# Editing a nanobody against ethanolamine kinase

The target was ethanolamine kinase from seed plants (Spermatophyta), possibly a single domain of it: MRNPKLAAKIARELRRFHQVEIPGSKEPQLWIDMFKFYEKASSLEFDDSEKQKIYKTISFSEVYNEIVELKELTSHFNAPVVFSHNDLLSGNIMANDEEEKLYFIDFEYGSYNYRGFDIGNHFNEYAGYECDYSLYPTKEEQYHFFRHYLGPDKPQEVSDKDLEALYVEANTYMLASHLYWALWGIVHAKFSPIKFDYLGYFFLRYNEYKKQKEKCLSLARSFLSRSEAG

The starting nanobody, numbered sequentially along its chain, was: QVQLQESGGGLVQPGGSLRLSCAASGSIGIIEYTGWYRQTPGNQRELVATINIFGRKNYADSLKGRFTISRENAENTVYLQMNSLKPEDTAIYYCKYVDQPLPGLRYSYWGQGTQVTVSS

Every structure and every verdict on binding here came from computation, not from measurement.

1. The edits P101I and L105K, both in CDR3, left predicted binding about the same. Like the proline, Ile101 rested against target Ile194 and made a backbone hydrogen bond to target Tyr198. Leu105 had only grazed target Gly91, and Lys105 found no lasting partner. Binder Gln100 gained a hydrogen bond to target Trp184 without evident benefit. The starting sequence remained the working design.

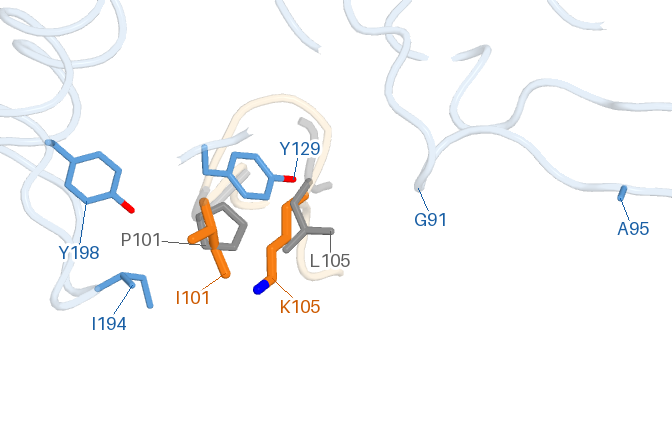
P101I and L105K are shown with target Gly91, Ile194 and Tyr198, with old side chains in gray, new ones in orange and target residues in blue. Only one of the repeated predictions is pictured each time, with dashes for its possible hydrogen bonds; a bond that most other predictions lack is treated as absent in the text.

2. The predicted effect of Y107L, in CDR3, was neutral. Neither tyrosine nor leucine made steady contact with the target, which probably explained the indifference, although neighbouring binder Arg106 gained a contact with target Asp87. The edit was not kept.

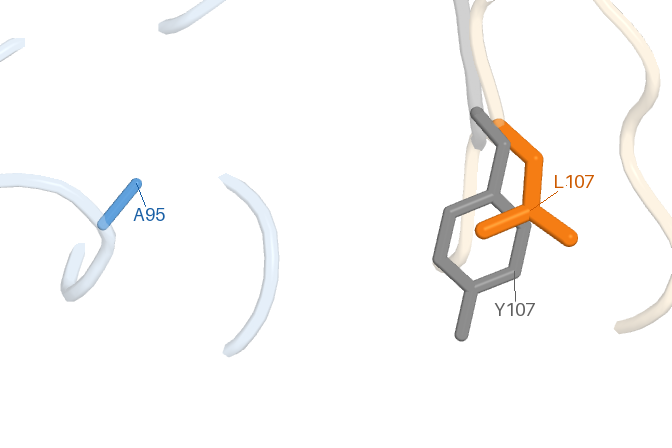
Y107L is shown with target Ala95.

3. With I30V in CDR1 and Q100R in CDR3, the variant was expected to be a stronger binder. Val30 touched the same target residues as isoleucine: Val187, His188 and Phe191. Arg100 retained the glutamine's contact with target Trp181 and its backbone hydrogen bond to His188, and added a salt bridge to target Asp87 and packing against Trp184. Arginine's long, positively charged side chain suits a site where an acid lies near aromatic rings. That made Q100R the likelier contributor, though it was not tested alone. Both edits entered the working design.

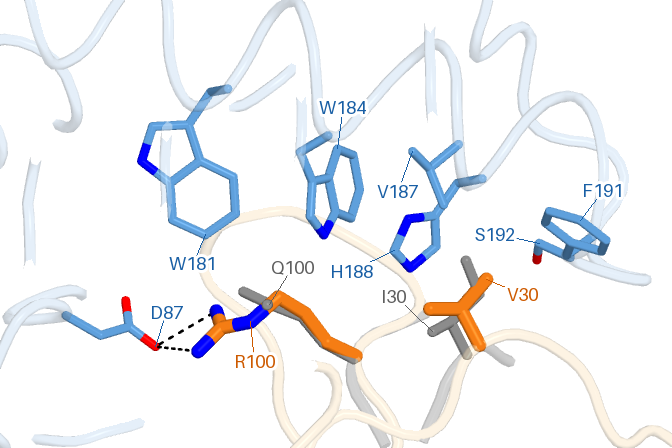
Q100R and I30V are shown with target Asp87, Trp181, Trp184, Val187, His188 and Phe191.

4. Predicted binding was stronger after the single CDR1 edit Y33L. Tyr33 had leaned on target Tyr109 and hydrogen-bonded to its backbone. Leucine gave up that bond but lay against both Glu108 and Tyr109 of the target. Binder Phe54 also gained a backbone hydrogen bond to target Lys36 and a contact with Tyr180, suggesting that the smaller side chain let the nanobody settle more closely. Leu33 was carried forward.

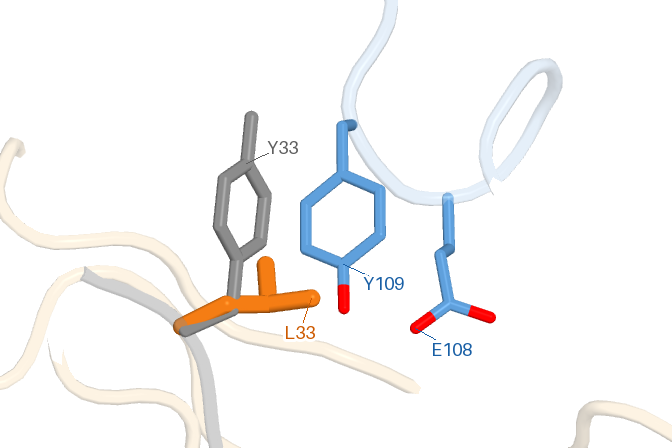
Y33L is shown with target Glu108 and Tyr109.

5. Together, the CDR3 edits L102Y and P103W had a large negative predicted effect. Leu102 had contacted target Tyr129 and Phe196, while Pro103 sat among target Trp181, Trp184 and Tyr201. The variant could not be placed reliably on the target, so its contacts were unknown. Two bulkier side chains may have overfilled this aromatic patch, or losing proline may have loosened the loop. Both edits were dropped.

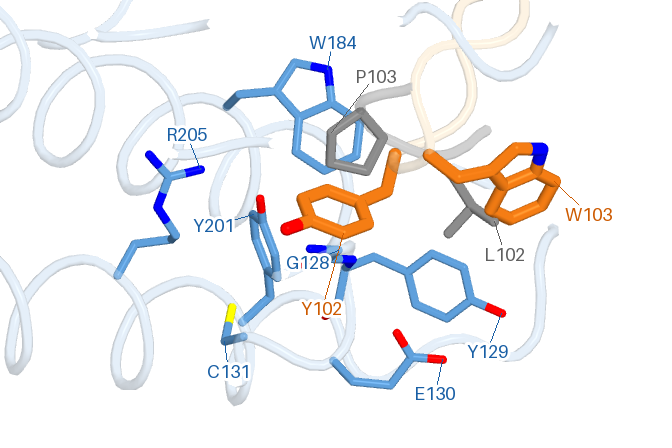
P103W and L102Y are shown laid onto the earlier design's pose, with target Tyr129, Trp184, Tyr201 and Arg205.

6. I53M, in CDR2, made no appreciable difference to predicted binding. Methionine met target Phe37 just as isoleucine had, so either hydrophobic side chain seemed adequate beside that ring. The working design kept Ile53.

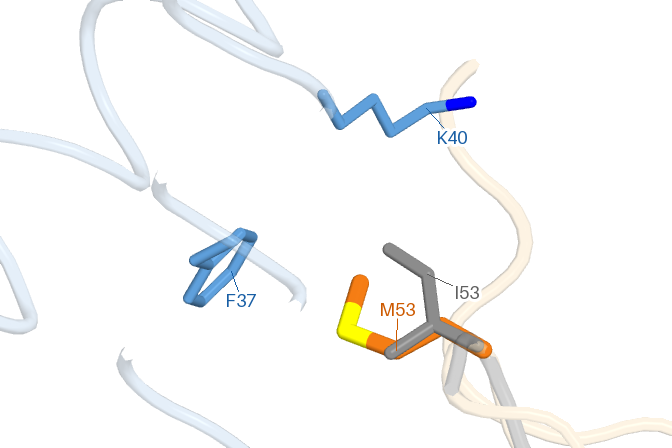
I53M is shown with target Phe37 and Lys40.

7. The variant carrying G29F in CDR1 and P101M in CDR3 was expected to be a much weaker binder. Gly29 had brushed target Phe191, Ser192 and Pro193, whereas Phe29 packed against Phe191. Met101 preserved the contacts with target Ile194 and Tyr198. Elsewhere, binder Phe54 lost target Tyr180, and binder Pro103 lost target Trp181. Since position 101 had accepted isoleucine in variant 1, replacing the small, flexible glycine was the more suspect change, but the two were not separated. Neither was retained.

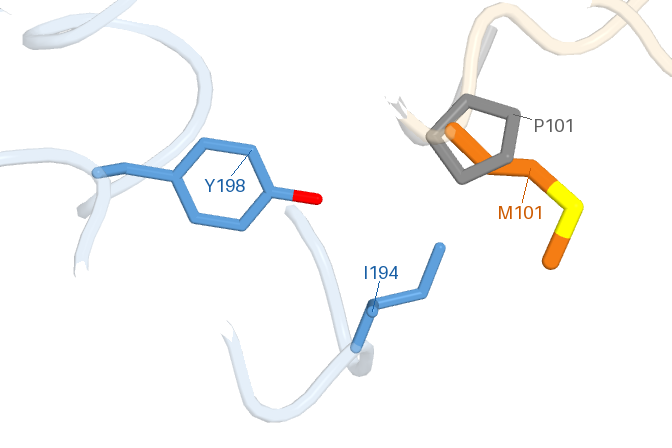
P101M is shown with target Ile194 and Tyr198.

8. Predicted binding was essentially unchanged by I31V in CDR1. Neither side chain engaged the target steadily. Binder Val30 lost its contact with target Val187, and binder Pro103 its contact with target Trp181, which suggested that both interactions were dispensable. Ile31 stayed in the working design.

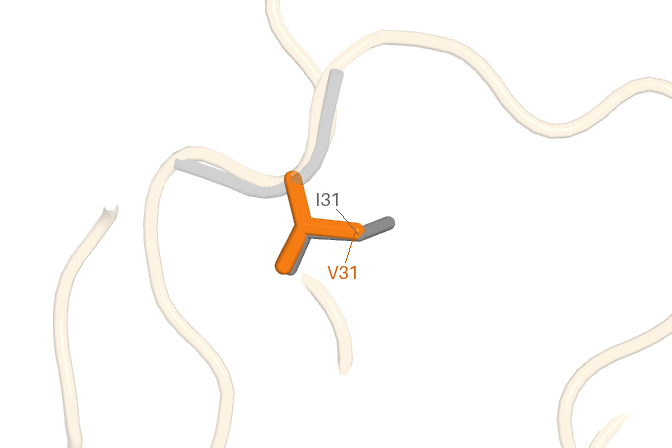
I31V is shown with no target residue near enough to be drawn.

9. F54M in CDR2, paired with G104D in CDR3, made predicted binding much weaker. Phe54 had spanned target Asp33, Lys36, Phe37 and Tyr180, with a backbone hydrogen bond to Lys36; methionine kept only the packing against Lys36 and Phe37. Asp104 traded the glycine's backbone hydrogen bond with target Gly91 for contacts with Leu89 and Tyr129. Binder Ile53 also lost target Phe37, and binder Val30 exchanged target Val187 for Ser192. Removing the broad ring, or placing a charge against largely nonpolar side chains, could each have been costly. The pair was set aside.

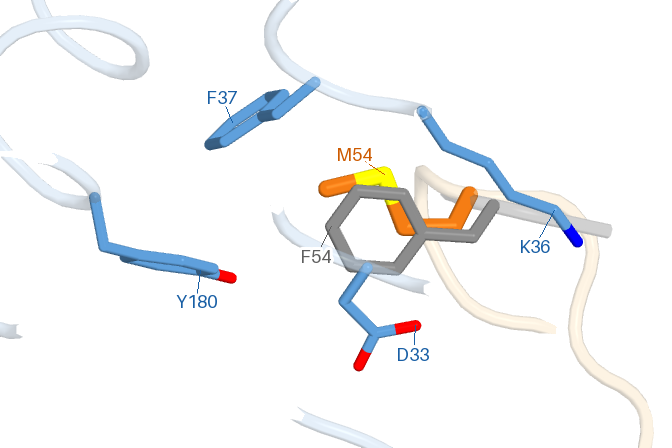
F54M is shown with target Asp33, Lys36, Phe37 and Tyr180.

10. The predicted effect of D99L and G104N, both in CDR3, was positive. Position 99 had no stable target contact before or after. Asn104 lay against target Tyr129 and lacked the glycine's backbone bond to Gly91, while binder Leu102 lost target Tyr129 and binder Pro103 lost target Trp181. These contacts did not clearly explain the gain. A neutral amide may have suited the tyrosine, or removing the charge at position 99 may have helped indirectly. Both edits joined the working design.

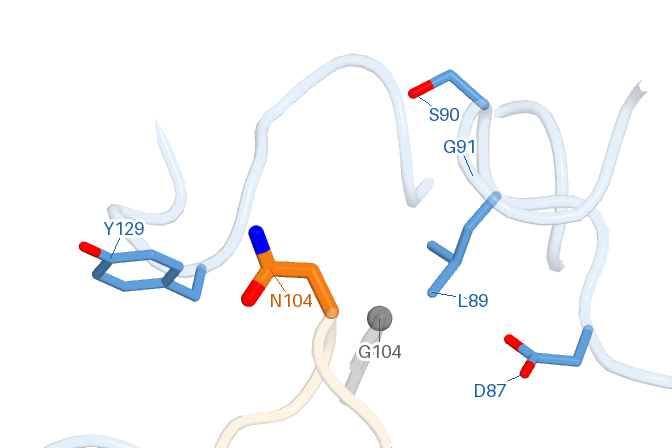
G104N is shown with target Asp87, Leu89, Ser90, Gly91 and Tyr129.

11. Combining G29D in CDR1 with N104S in CDR3 gave weaker predicted binding. Asp29 hydrogen-bonded to target Ser192 and packed against Ser192 and Pro193, which glycine had only skimmed. Ser104 scarcely reached target Tyr129, and binder Arg106 lost its packing against target Asp87. The added CDR1 contacts apparently did not offset the CDR3 losses, or replacing glycine carried a cost of its own. The working design was left as it was.

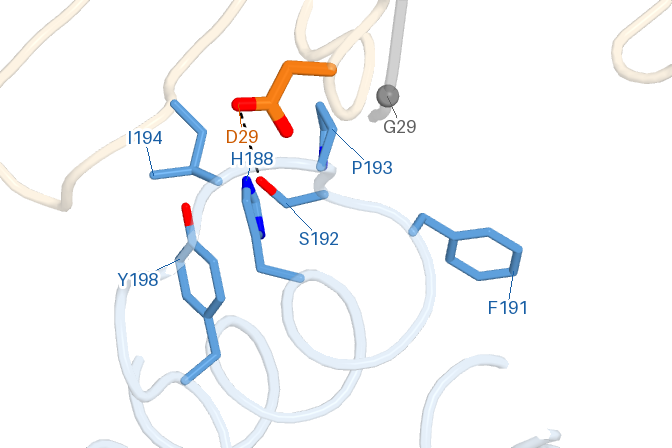
G29D is shown with target Phe191, Ser192 and Pro193.

12. The CDR1 variant S27G was expected to bind about as well as the working design. Serine and glycine both made only glancing contact with target Pro193, consistent with a rim position where the hydroxyl contributed little. The edit was not adopted.

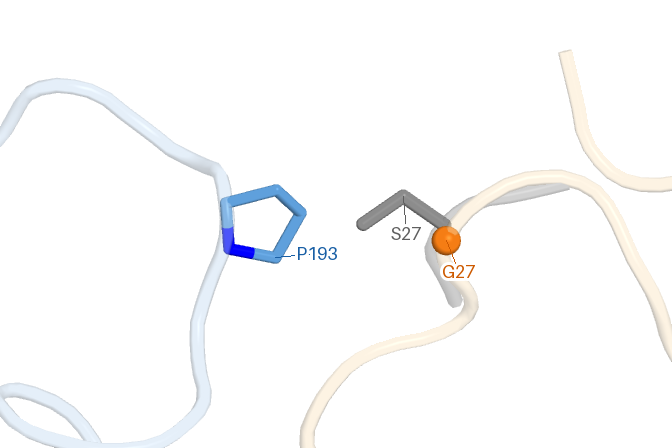
S27G is shown with target Pro193.

13. For I53S in CDR2 with N104V in CDR3, the predicted effect was negative. Small, polar Ser53 lost the contact with target Phe37 that both isoleucine and methionine had made. Val104 still touched target Tyr129 and added Leu89. Lost hydrophobic packing at position 53 was the simpler explanation, although a cost from valine could not be excluded. Neither edit went forward.

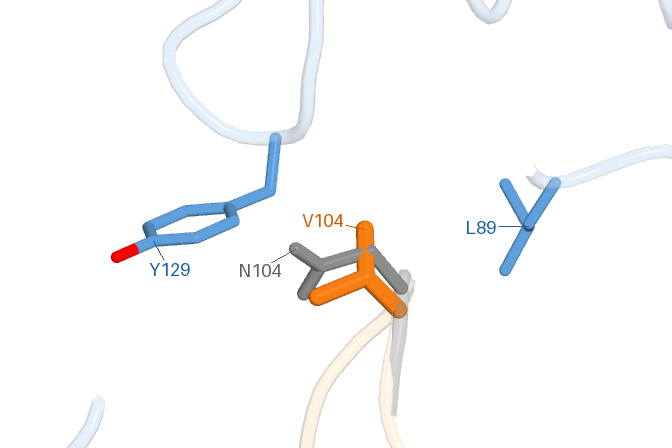
N104V is shown with target Leu89 and Tyr129.

14. Predicted binding was weaker with V30F alone. Phenylalanine at this CDR1 position contacted target His188 and Phe191, as valine had, so the contacts did not account for the decline. The ring may have fitted less comfortably than a compact, branched side chain. Val30 was kept.

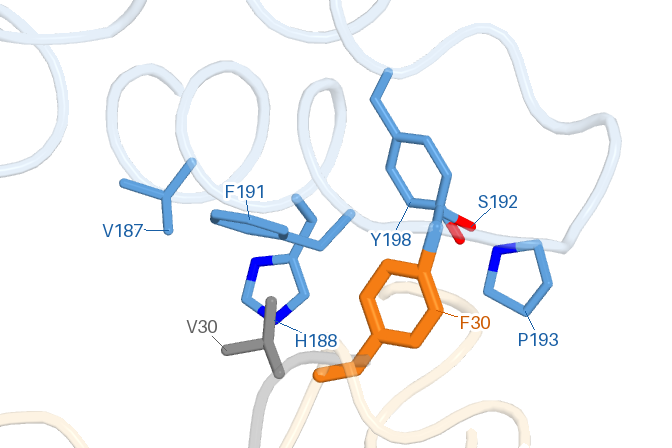
V30F is shown with target Val187, His188 and Phe191.

15. With F54Y in CDR2 and V98L in CDR3, the nanobody was expected to be a much weaker binder. Tyr54 still touched target Asp33 and Lys36 and formed a hydrogen bond to Tyr180, but it lost the packing against target Phe37 and Tyr180 and the backbone bond to Lys36. Leu98, despite its greater size, lost the valine's contact with target Tyr109. Either chemically modest edit may have disturbed a close fit, and both were discarded.

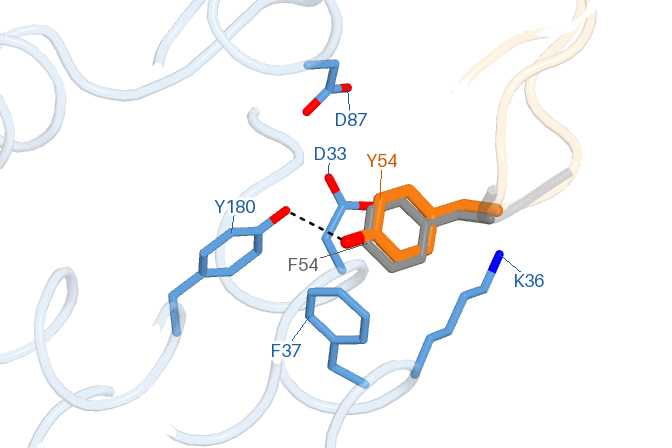
F54Y is shown with target Asp33, Lys36, Phe37 and Tyr180.

The best design overall was variant 10, which carried I30V, Y33L, D99L, Q100R and G104N. Its predicted binding was much stronger than that of the starting nanobody, and its interface was modelled with confidence.

Its sequence was: QVQLQESGGGLVQPGGSLRLSCAASGSIGVIELTGWYRQTPGNQRELVATINIFGRKNYADSLKGRFTISRENAENTVYLQMNSLKPEDTAIYYCKYVLRPLPNLRYSYWGQGTQVTVSS

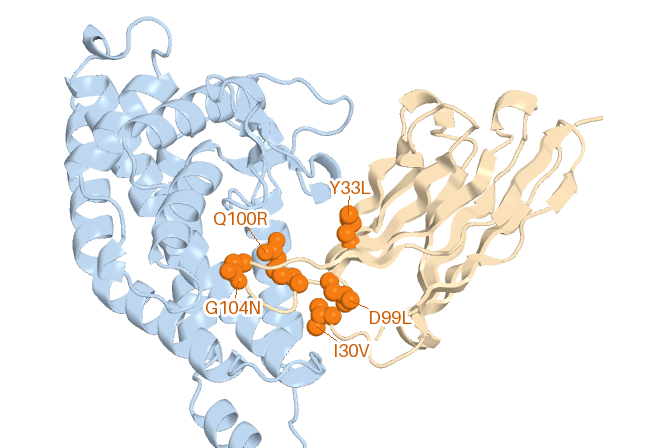
The whole final complex is shown with the target in pale blue, the binder in pale orange and the side chains that differ from the start as orange spheres.

The predictions favored a CDR3 that combined positive charge near target Asp87 with compact packing against aromatic rings. Binder Arg100 and Arg106 both formed salt bridges with that aspartate, and Arg100 also lay against target Trp181 and Trp184. Binder Leu102 met target Phe196, and Pro103 nestled among target Tyr129, Trp184, Phe196 and Tyr201. Binder position 101 held target Ile194 and Tyr198 with each nonpolar residue tried. Asn104, beside target Tyr129, and Leu99, which made no steady contact, were supported only as a pair.

Elsewhere, the predictions favored moderately sized hydrophobic residues on the binder: Val30 against target His188 and Phe191, Leu33 and Val98 against target Tyr109, and isoleucine or methionine at position 53 against target Phe37. Y33L was the only gain traced to a single edit. Binder Phe54 supplied a broad nonpolar ring that reached target Phe37 and Tyr180. Among the polar contacts, never edited, binder Tyr37 and Lys96 engaged target Glu108, and binder Arg56 engaged target Gln29 and Asp33.

The predictions disfavored phenylalanine at binder position 30. With less certainty, because the edits came in pairs, they also argued against large aromatics at 102 and 103, serine at 53, leucine at 98, aspartate, serine or valine at 104, and the replacements tried for Gly29 and Phe54. A new hydrogen bond did not ensure stronger predicted binding when existing packing was lost along with it.